Target, the tRNA-binding domain of methionine--tRNA ligase from Thermus thermophilus: DFAKVELRVAEVLAAEKHPNADRLLVLRLSLGNEERTVVSGIAKWYRPEELVGKKVVLVANLKPAKLRGIESQGMILAAQEGEALALVTVEGEVPPGAVVK

Starting nanobody (VHH): EVQLVESGGGLVQPGGSLRLSCAASGFLFRIYAMSWVRQAPGKGLEWIGRIFVSGKTNYNPSLKSLVTISRDNSKNTLYLQMNSLRAEDTATYYCAKDTTTSEDGPGFEGIDYWGQGTTVTVSS

Folding the sequences together gives this model.
Amino acid sequence: DFAKVELRVAEVLAAEKHPNADRLLVLRLSLGNEERTVVSGIAKWYRPEELVGKKVVLVANLKPAKLRGIESQGMILAAQEGEALALVTVEGEVPPGAVVK
Amino acid sequence: EVQLVESGGGLVQPGGSLRLSCAASGFLFRIYAMSWVRQAPGKGLEWIGRIFVSGKTNYNPSLKSLVTISRDNSKNTLYLQMNSLRAEDTATYYCAKDTTTSEDGPGFEGIDYWGQGTTVTVSS
């Protein structure tokens, strides 16, 4: 079952608040030779400016979906317990696009 | 609402240069790739090139030596610099919002919004 989910390291190139939803951020992610737009419900925990340059883990093989009018081309992983949320990242240095397994 | 307003078109002599601008509003300009497309009178659409959020560019090979695309995210503005213009470069030039993800992706199939265009005439 894990092998059916494609996980890739991505780097945040740009981030902005979603114009139509207070809890959503819109991120532009690099996978190396590909860029994707992803909408994520992390605005309560992260400001857009602090995300640029961060590495995140992207579920890369999801069907695109519109979230309040903006198409999202994947989902970034976060760990949450109660009111605490943290984005999942890589400890070491790997390039954007690296496979996570 | 998405608005893309091109400017800078006009009459130019062969061999001349021209810089077109595109003012963008109504969407998160910094998050999207942007493209330039042109249409000569009586012809089909021709994709010129694309600039990604990273700043990487991808050009139509037949036009690569003639054009440079740049963007200024602080001004929500897309630019097309054209040099050594020829009569066949006479066309309406369109700015476009681009959903293409891959650096090797197809030309204009990812384009979801277009400007009204600015006309460039190169008279011999």

The site consists mostly of β-strands. At one end, CDR1 lies against target A14, A15, E16, P19, V26, R28 and T37. CDR2 meets target L13, R28 and E35, and CDR3 runs along target N33, E34 and E35, pairing backbone with backbone. Numbering is sequential along each chain rather than by an antibody scheme, and residues belong to the nanobody unless marked as the target's.

All structures and outcomes here are computed rather than measured, with each effect drawn from a comparison of predicted interfaces. Each variant is built on the best design so far and judged against it, and its mutations are kept only if it comes out ahead.

## Variant 1: I31L and E103K

Together, I31L and E103K are predicted to be neutral, so the starting design stands. Leucine keeps the packing on target A14, E16 and V26, gives up that on target A15, R28 and T37, and adds a backbone hydrogen bond to target T37. K103 still rests on target N33 but loses the backbone pairing with it. The two effects could be small, or they could cancel.

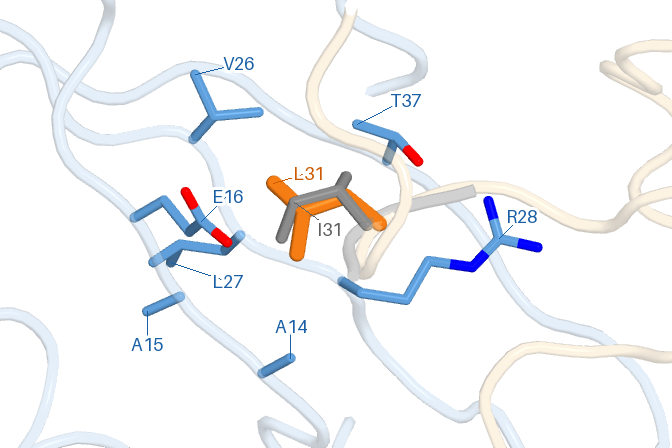
I31L beside target A14, A15, E16, V26, R28 and T37, with the old side chain in gray, the new one in orange and target residues in blue. Throughout, dashed lines are the polar contacts of just the one model drawn; the discussion ignores those that don't recur across predictions.

## Variant 2: I31W

I31W is strongly disfavored by the calculation. Isoleucine fits among target A14, A15, E16, V26, R28 and T37, whereas with tryptophan the nanobody cannot be placed reliably. The likely reason is that an indole ring is too large for this closely packed spot.

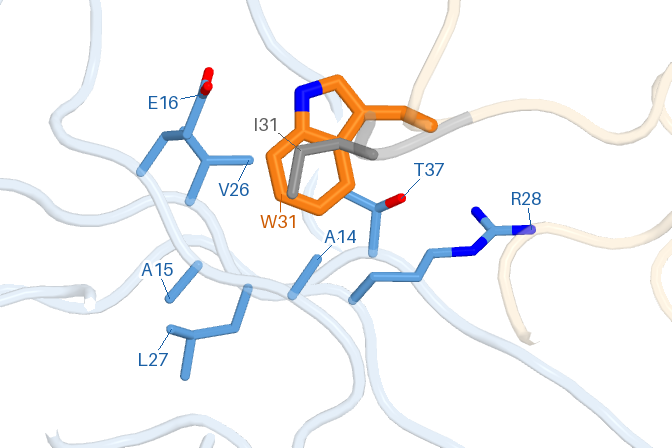
I31W with target A14, A15, E16, V26, R28 and T37.

## Variant 3: T99W

T99W, in CDR3, gives a poorer predicted binder. Threonine only grazes target Q73, and the much larger tryptophan merely brushes target E71 and Q73. Nearby, T100 gains a backbone hydrogen bond to target R28 and T101 reaches target R36, so the contacts do not explain the loss.

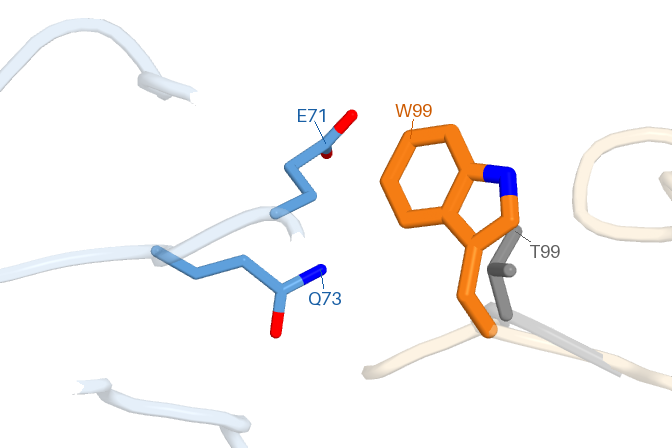
T99W with target E71 and Q73.

## Variant 4: R30S and V53A

Combining R30S with V53A leaves predicted binding about the same, and neither is kept. Serine replaces the salt bridge and packing on target E16 with a hydrogen bond. Alanine still touches target R28 and keeps its backbone hydrogen bond to target E35, but no longer reaches target L13, which S54 now contacts.

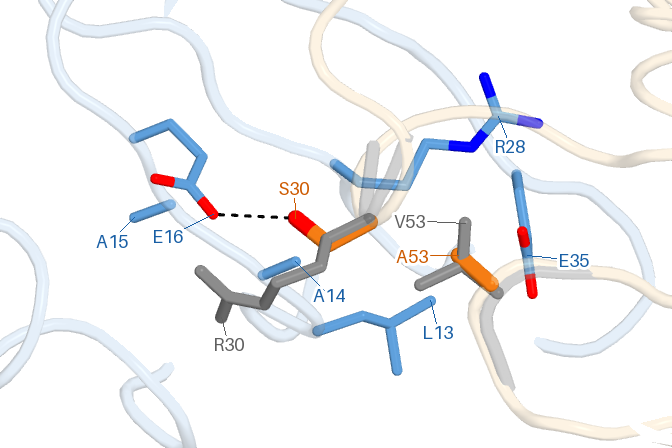
V53A and R30S with target L13, A14, A15, E16, R28 and E35.

## Variant 5: L28Y and V53K

L28Y plus V53K produces a large predicted loss. Beforehand, L28 lies against target E16, P19 and V26, and V53 against target L13 and R28. Afterwards there is no trustworthy binding mode to inspect. A lysine beside the target's leucine and arginine is a plausible problem, but this pair cannot separate it from the bulkier tyrosine.

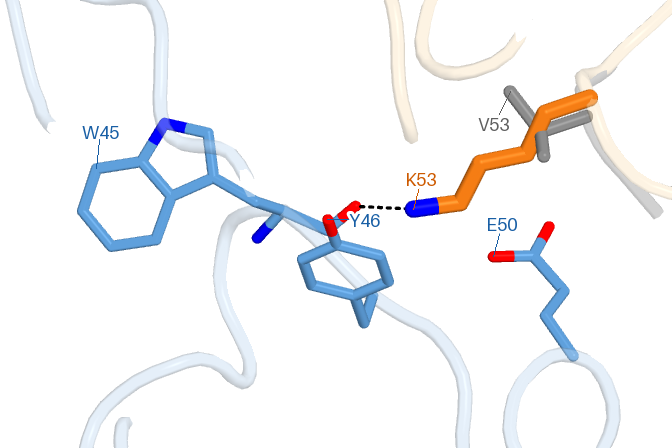
V53K, with the earlier binder overlaid on the variant's pose, and target W45, Y46 and E50.

## Variant 6: S102D

With S102D, the nanobody is predicted to bind more weakly. Both serine and aspartate only skim target N33 and E34, while the neighboring T101 shifts its packing from target E34 to target R36. One reasonable inference is that an extra carboxylate in CDR3 is repelled by target E34 and E35.

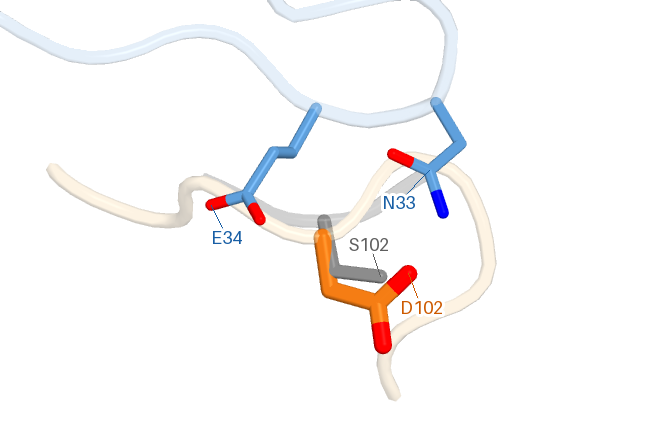
S102D with target N33 and E34.

## Variant 7: I31L and F52W

The pair I31L and F52W is favored by the calculation and becomes the best design so far. L31 packs against target A14, E16 and V26, and its backbone hydrogen bond goes to target T37 instead of target R28. Around it, R30 gains a hydrogen bond to the backbone of target A15 and Y32 settles against target T37, although L28 and T101 lose some packing.

In CDR2, W52 lies on target E35 as phenylalanine does, and its larger ring may cover more of that side chain. Neither mutation is tested alone, so the credit belongs to the pair.

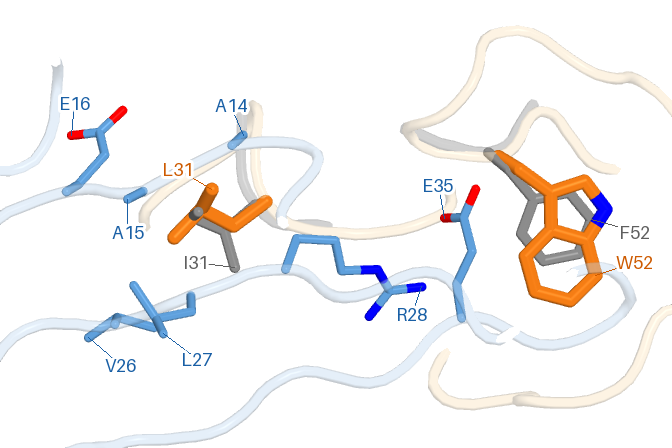
I31L and F52W with target A14, A15, E16, V26, R28 and E35.

## Variant 8: V53A

V53A on its own is predicted to be deleterious. The backbone hydrogen bond to target E35 survives, but alanine again loses target L13, suggesting that valine's methyl groups supply useful hydrophobic packing that S54 only partly replaces. The same mutation is part of a neutral pair in variant 4, so its cost may depend on the surrounding sequence.

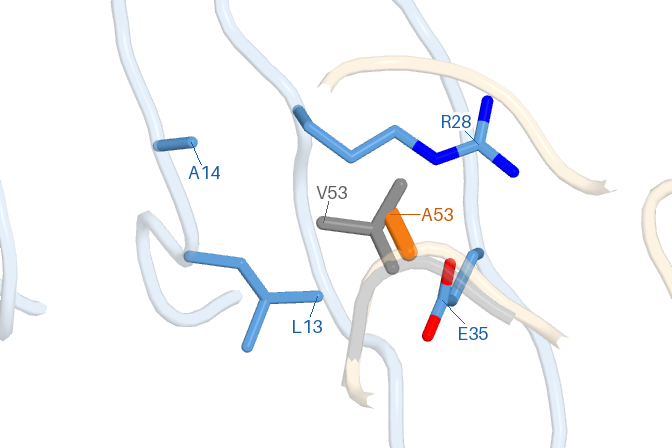
V53A with target L13, A14, R28 and E35.

## Variant 9: E103K

E103K alone gives a slight predicted loss. Lysine preserves the packing and backbone pairing with target N33 and adds a hydrogen bond to the backbone of target G32, while K56 loses its own bond there. A positive charge might seem attractive near target E34 and E35, but it forms no salt bridge with either.

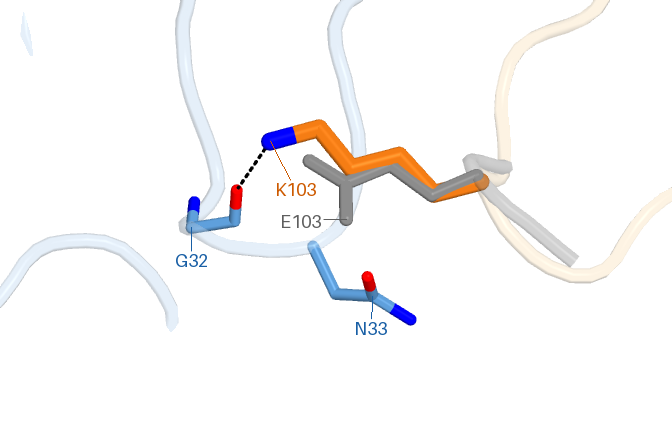
E103K with target G32 and N33.

## Variant 10: E103L

The E103L variant is predicted to bind more tightly, and the mutation is carried forward. Leucine retains the backbone pairing with target N33 and packs against both target N33 and E34. Elsewhere, L28 regains target P19 and K56 loses its hydrogen bond to target G32. Since lysine does not help here, the benefit probably comes from nonpolar packing more than from simply removing a negative charge.

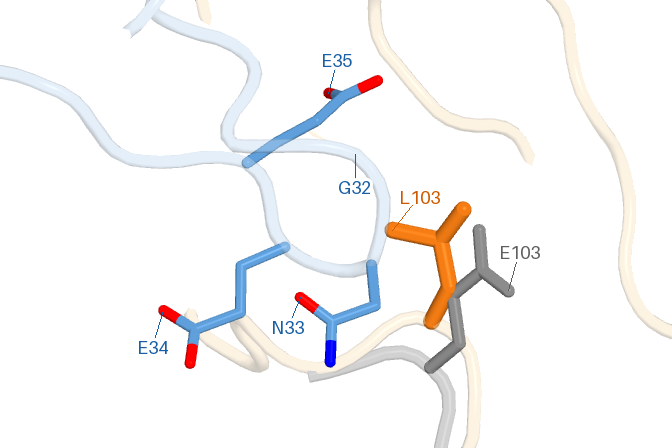
E103L with target G32, N33, E34 and E35.

## Variant 11: F108V

F108V makes essentially no difference to the prediction and is not kept. Neither side chain at this CDR3 position has a persistent contact with the target, which fits the outcome. L28 loses its contact with target P19 at no evident cost.

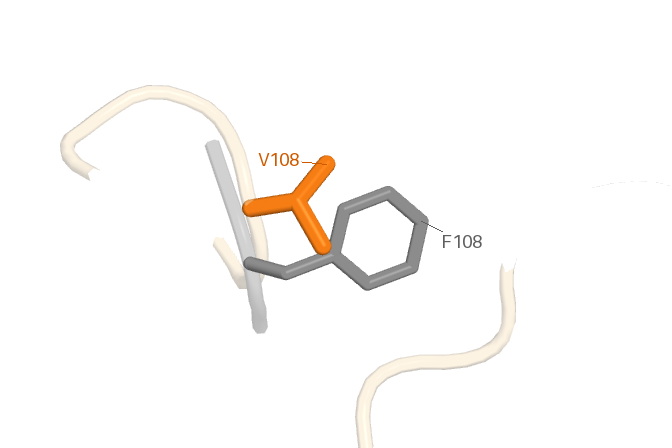
F108V, with no target residue near enough to be drawn.

## Variant 12: W52K and L103N

W52K with L103N yields a much poorer predicted binder. K52 still lies against target E35, but without a salt bridge to offset the loss of the ring. N103 hydrogen bonds to the backbone of target N33 and no longer packs on target E34. The backbone pairings of position 103 with target N33 and of T101 with target E35 both disappear, as does the L31 backbone bond to target R28. A loosened CDR3 pairing could explain the loss, though neither mutation can be blamed individually.

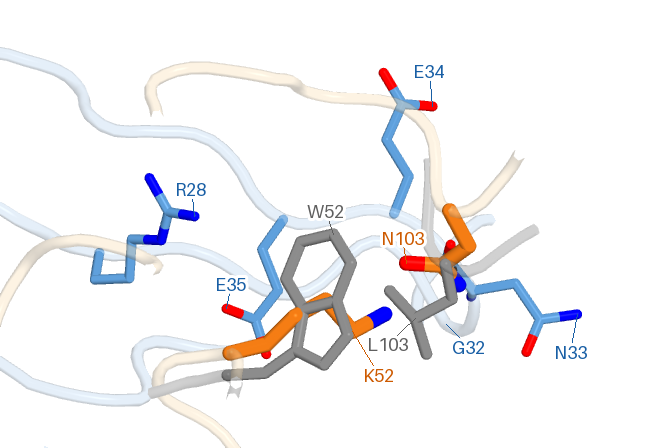
L103N and W52K with target R28, G32, N33, E34 and E35.

## Variant 13: V53K

By itself, V53K is predicted to be highly deleterious. Valine sits against target L13 and R28, while the lysine variant has no dependable placement on the target. A long, positive side chain probably suits neither the hydrophobic leucine nor the like-charged arginine. This mutation could therefore account for variant 5, leaving the effect of L28Y unknown.

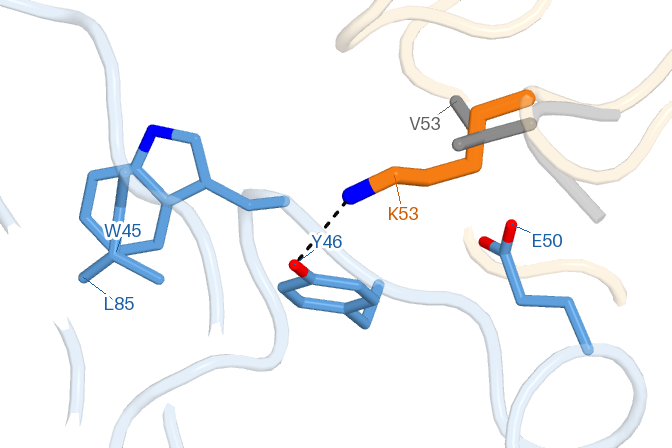
V53K, with the earlier binder overlaid on the variant's pose, and target W45, Y46, E50 and L85.

## Variant 14: G105S

G105S brings a predicted gain and joins the best design so far. Neither glycine nor serine touches the target consistently, so the contacts offer no explanation. Serine allows fewer backbone conformations and might steady CDR3, but that is conjecture.

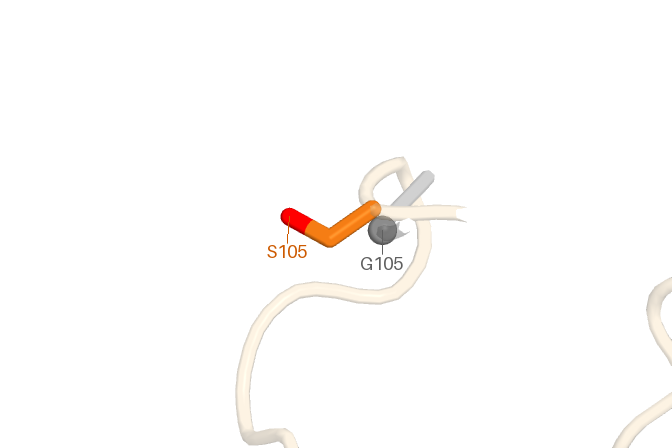
G105S, with no target residue near enough to be drawn.

## Variant 15: L28K

L28K is predicted to weaken binding greatly. Leucine packs against target E16 and V26. Lysine forms a salt bridge with target E16 and touches target P19, but leaves target V26. Nonpolar contact with that valine appears to be worth more than the ion pair, perhaps because charged groups must shed water to meet.

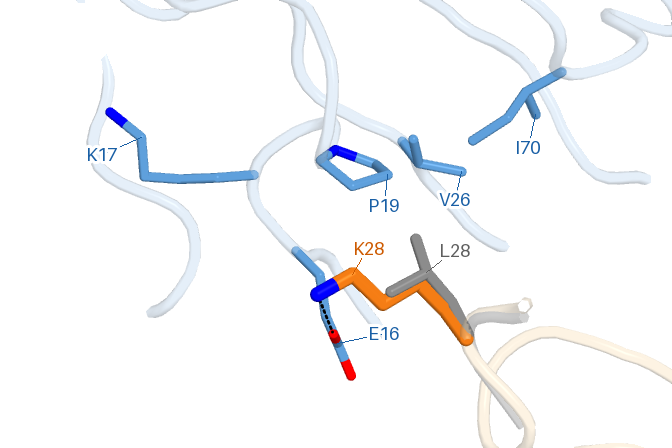
L28K with target E16, K17, P19, V26 and I70.

## Variant 16: R30S

R30S alone is predicted to be neutral, so arginine stays. Its salt bridge and packing with target E16, and its hydrogen bond to the backbone of target A15, give way to a serine hydrogen bond with target E16. As in variant 4, the salt bridge seems to contribute little that serine cannot replace.

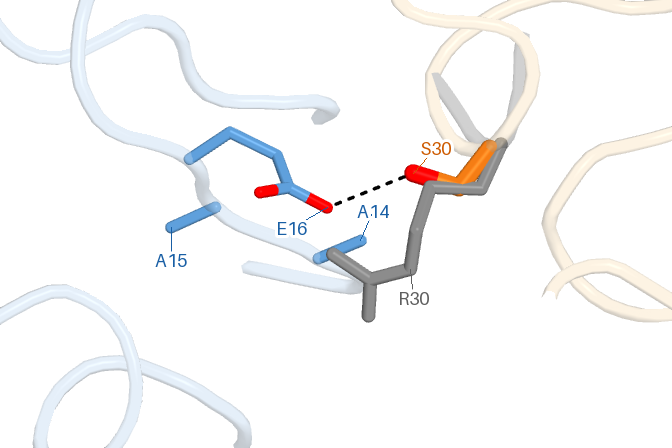
R30S with target A14, A15 and E16.

## The resulting design and what the target wants

The best design overall comes from variant 14 and carries I31L, F52W, E103L and G105S. It is a far better predicted binder than the starting nanobody, and its interface is modelled with confidence.

Final sequence: EVQLVESGGGLVQPGGSLRLSCAASGFLFRLYAMSWVRQAPGKGLEWIGRIWVSGKTNYNPSLKSLVTISRDNSKNTLYLQMNSLRAEDTATYYCAKDTTTSLDSPGFEGIDYWGQGTTVTVSS

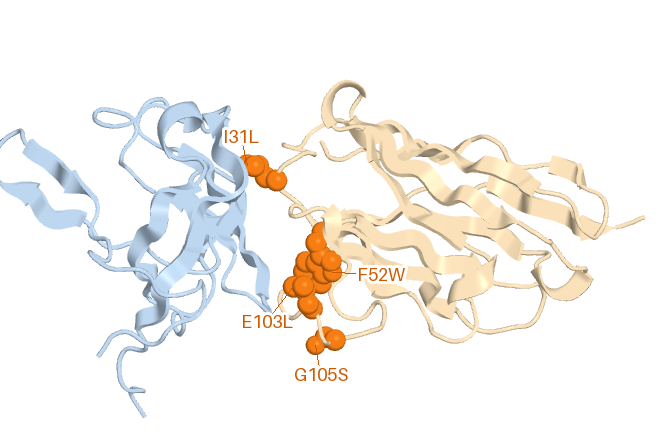
The whole final complex, with the target in pale blue, the nanobody in pale orange and the side chains that differ from the start as orange spheres.

Although the site is rich in glutamates, the predictions favor nonpolar packing and backbone hydrogen bonds over added positive charge. In CDR1, that means medium-sized aliphatic side chains at 28 and 31, covering target V26, E16 and A14. In CDR2, it means valine at 53 against target L13 and R28, and an aromatic ring at 52 over target E35, with tryptophan favored in combination with L31. S54 hydrogen bonds to the same glutamate, though it is never varied.

In CDR3, the calculation favors preserving the backbone pairing of T101 and position 103 with target E35 and N33, with leucine at 103 and, for unclear reasons, serine at 105. Position 30 tolerates serine, and position 108 tolerates valine. The predictions argue most strongly against tryptophan at 31, lysine at 28 or 53, and the W52K and L103N pair. They also disfavor tryptophan at 99, aspartate at 102 and, when made alone, trimming V53 to alanine.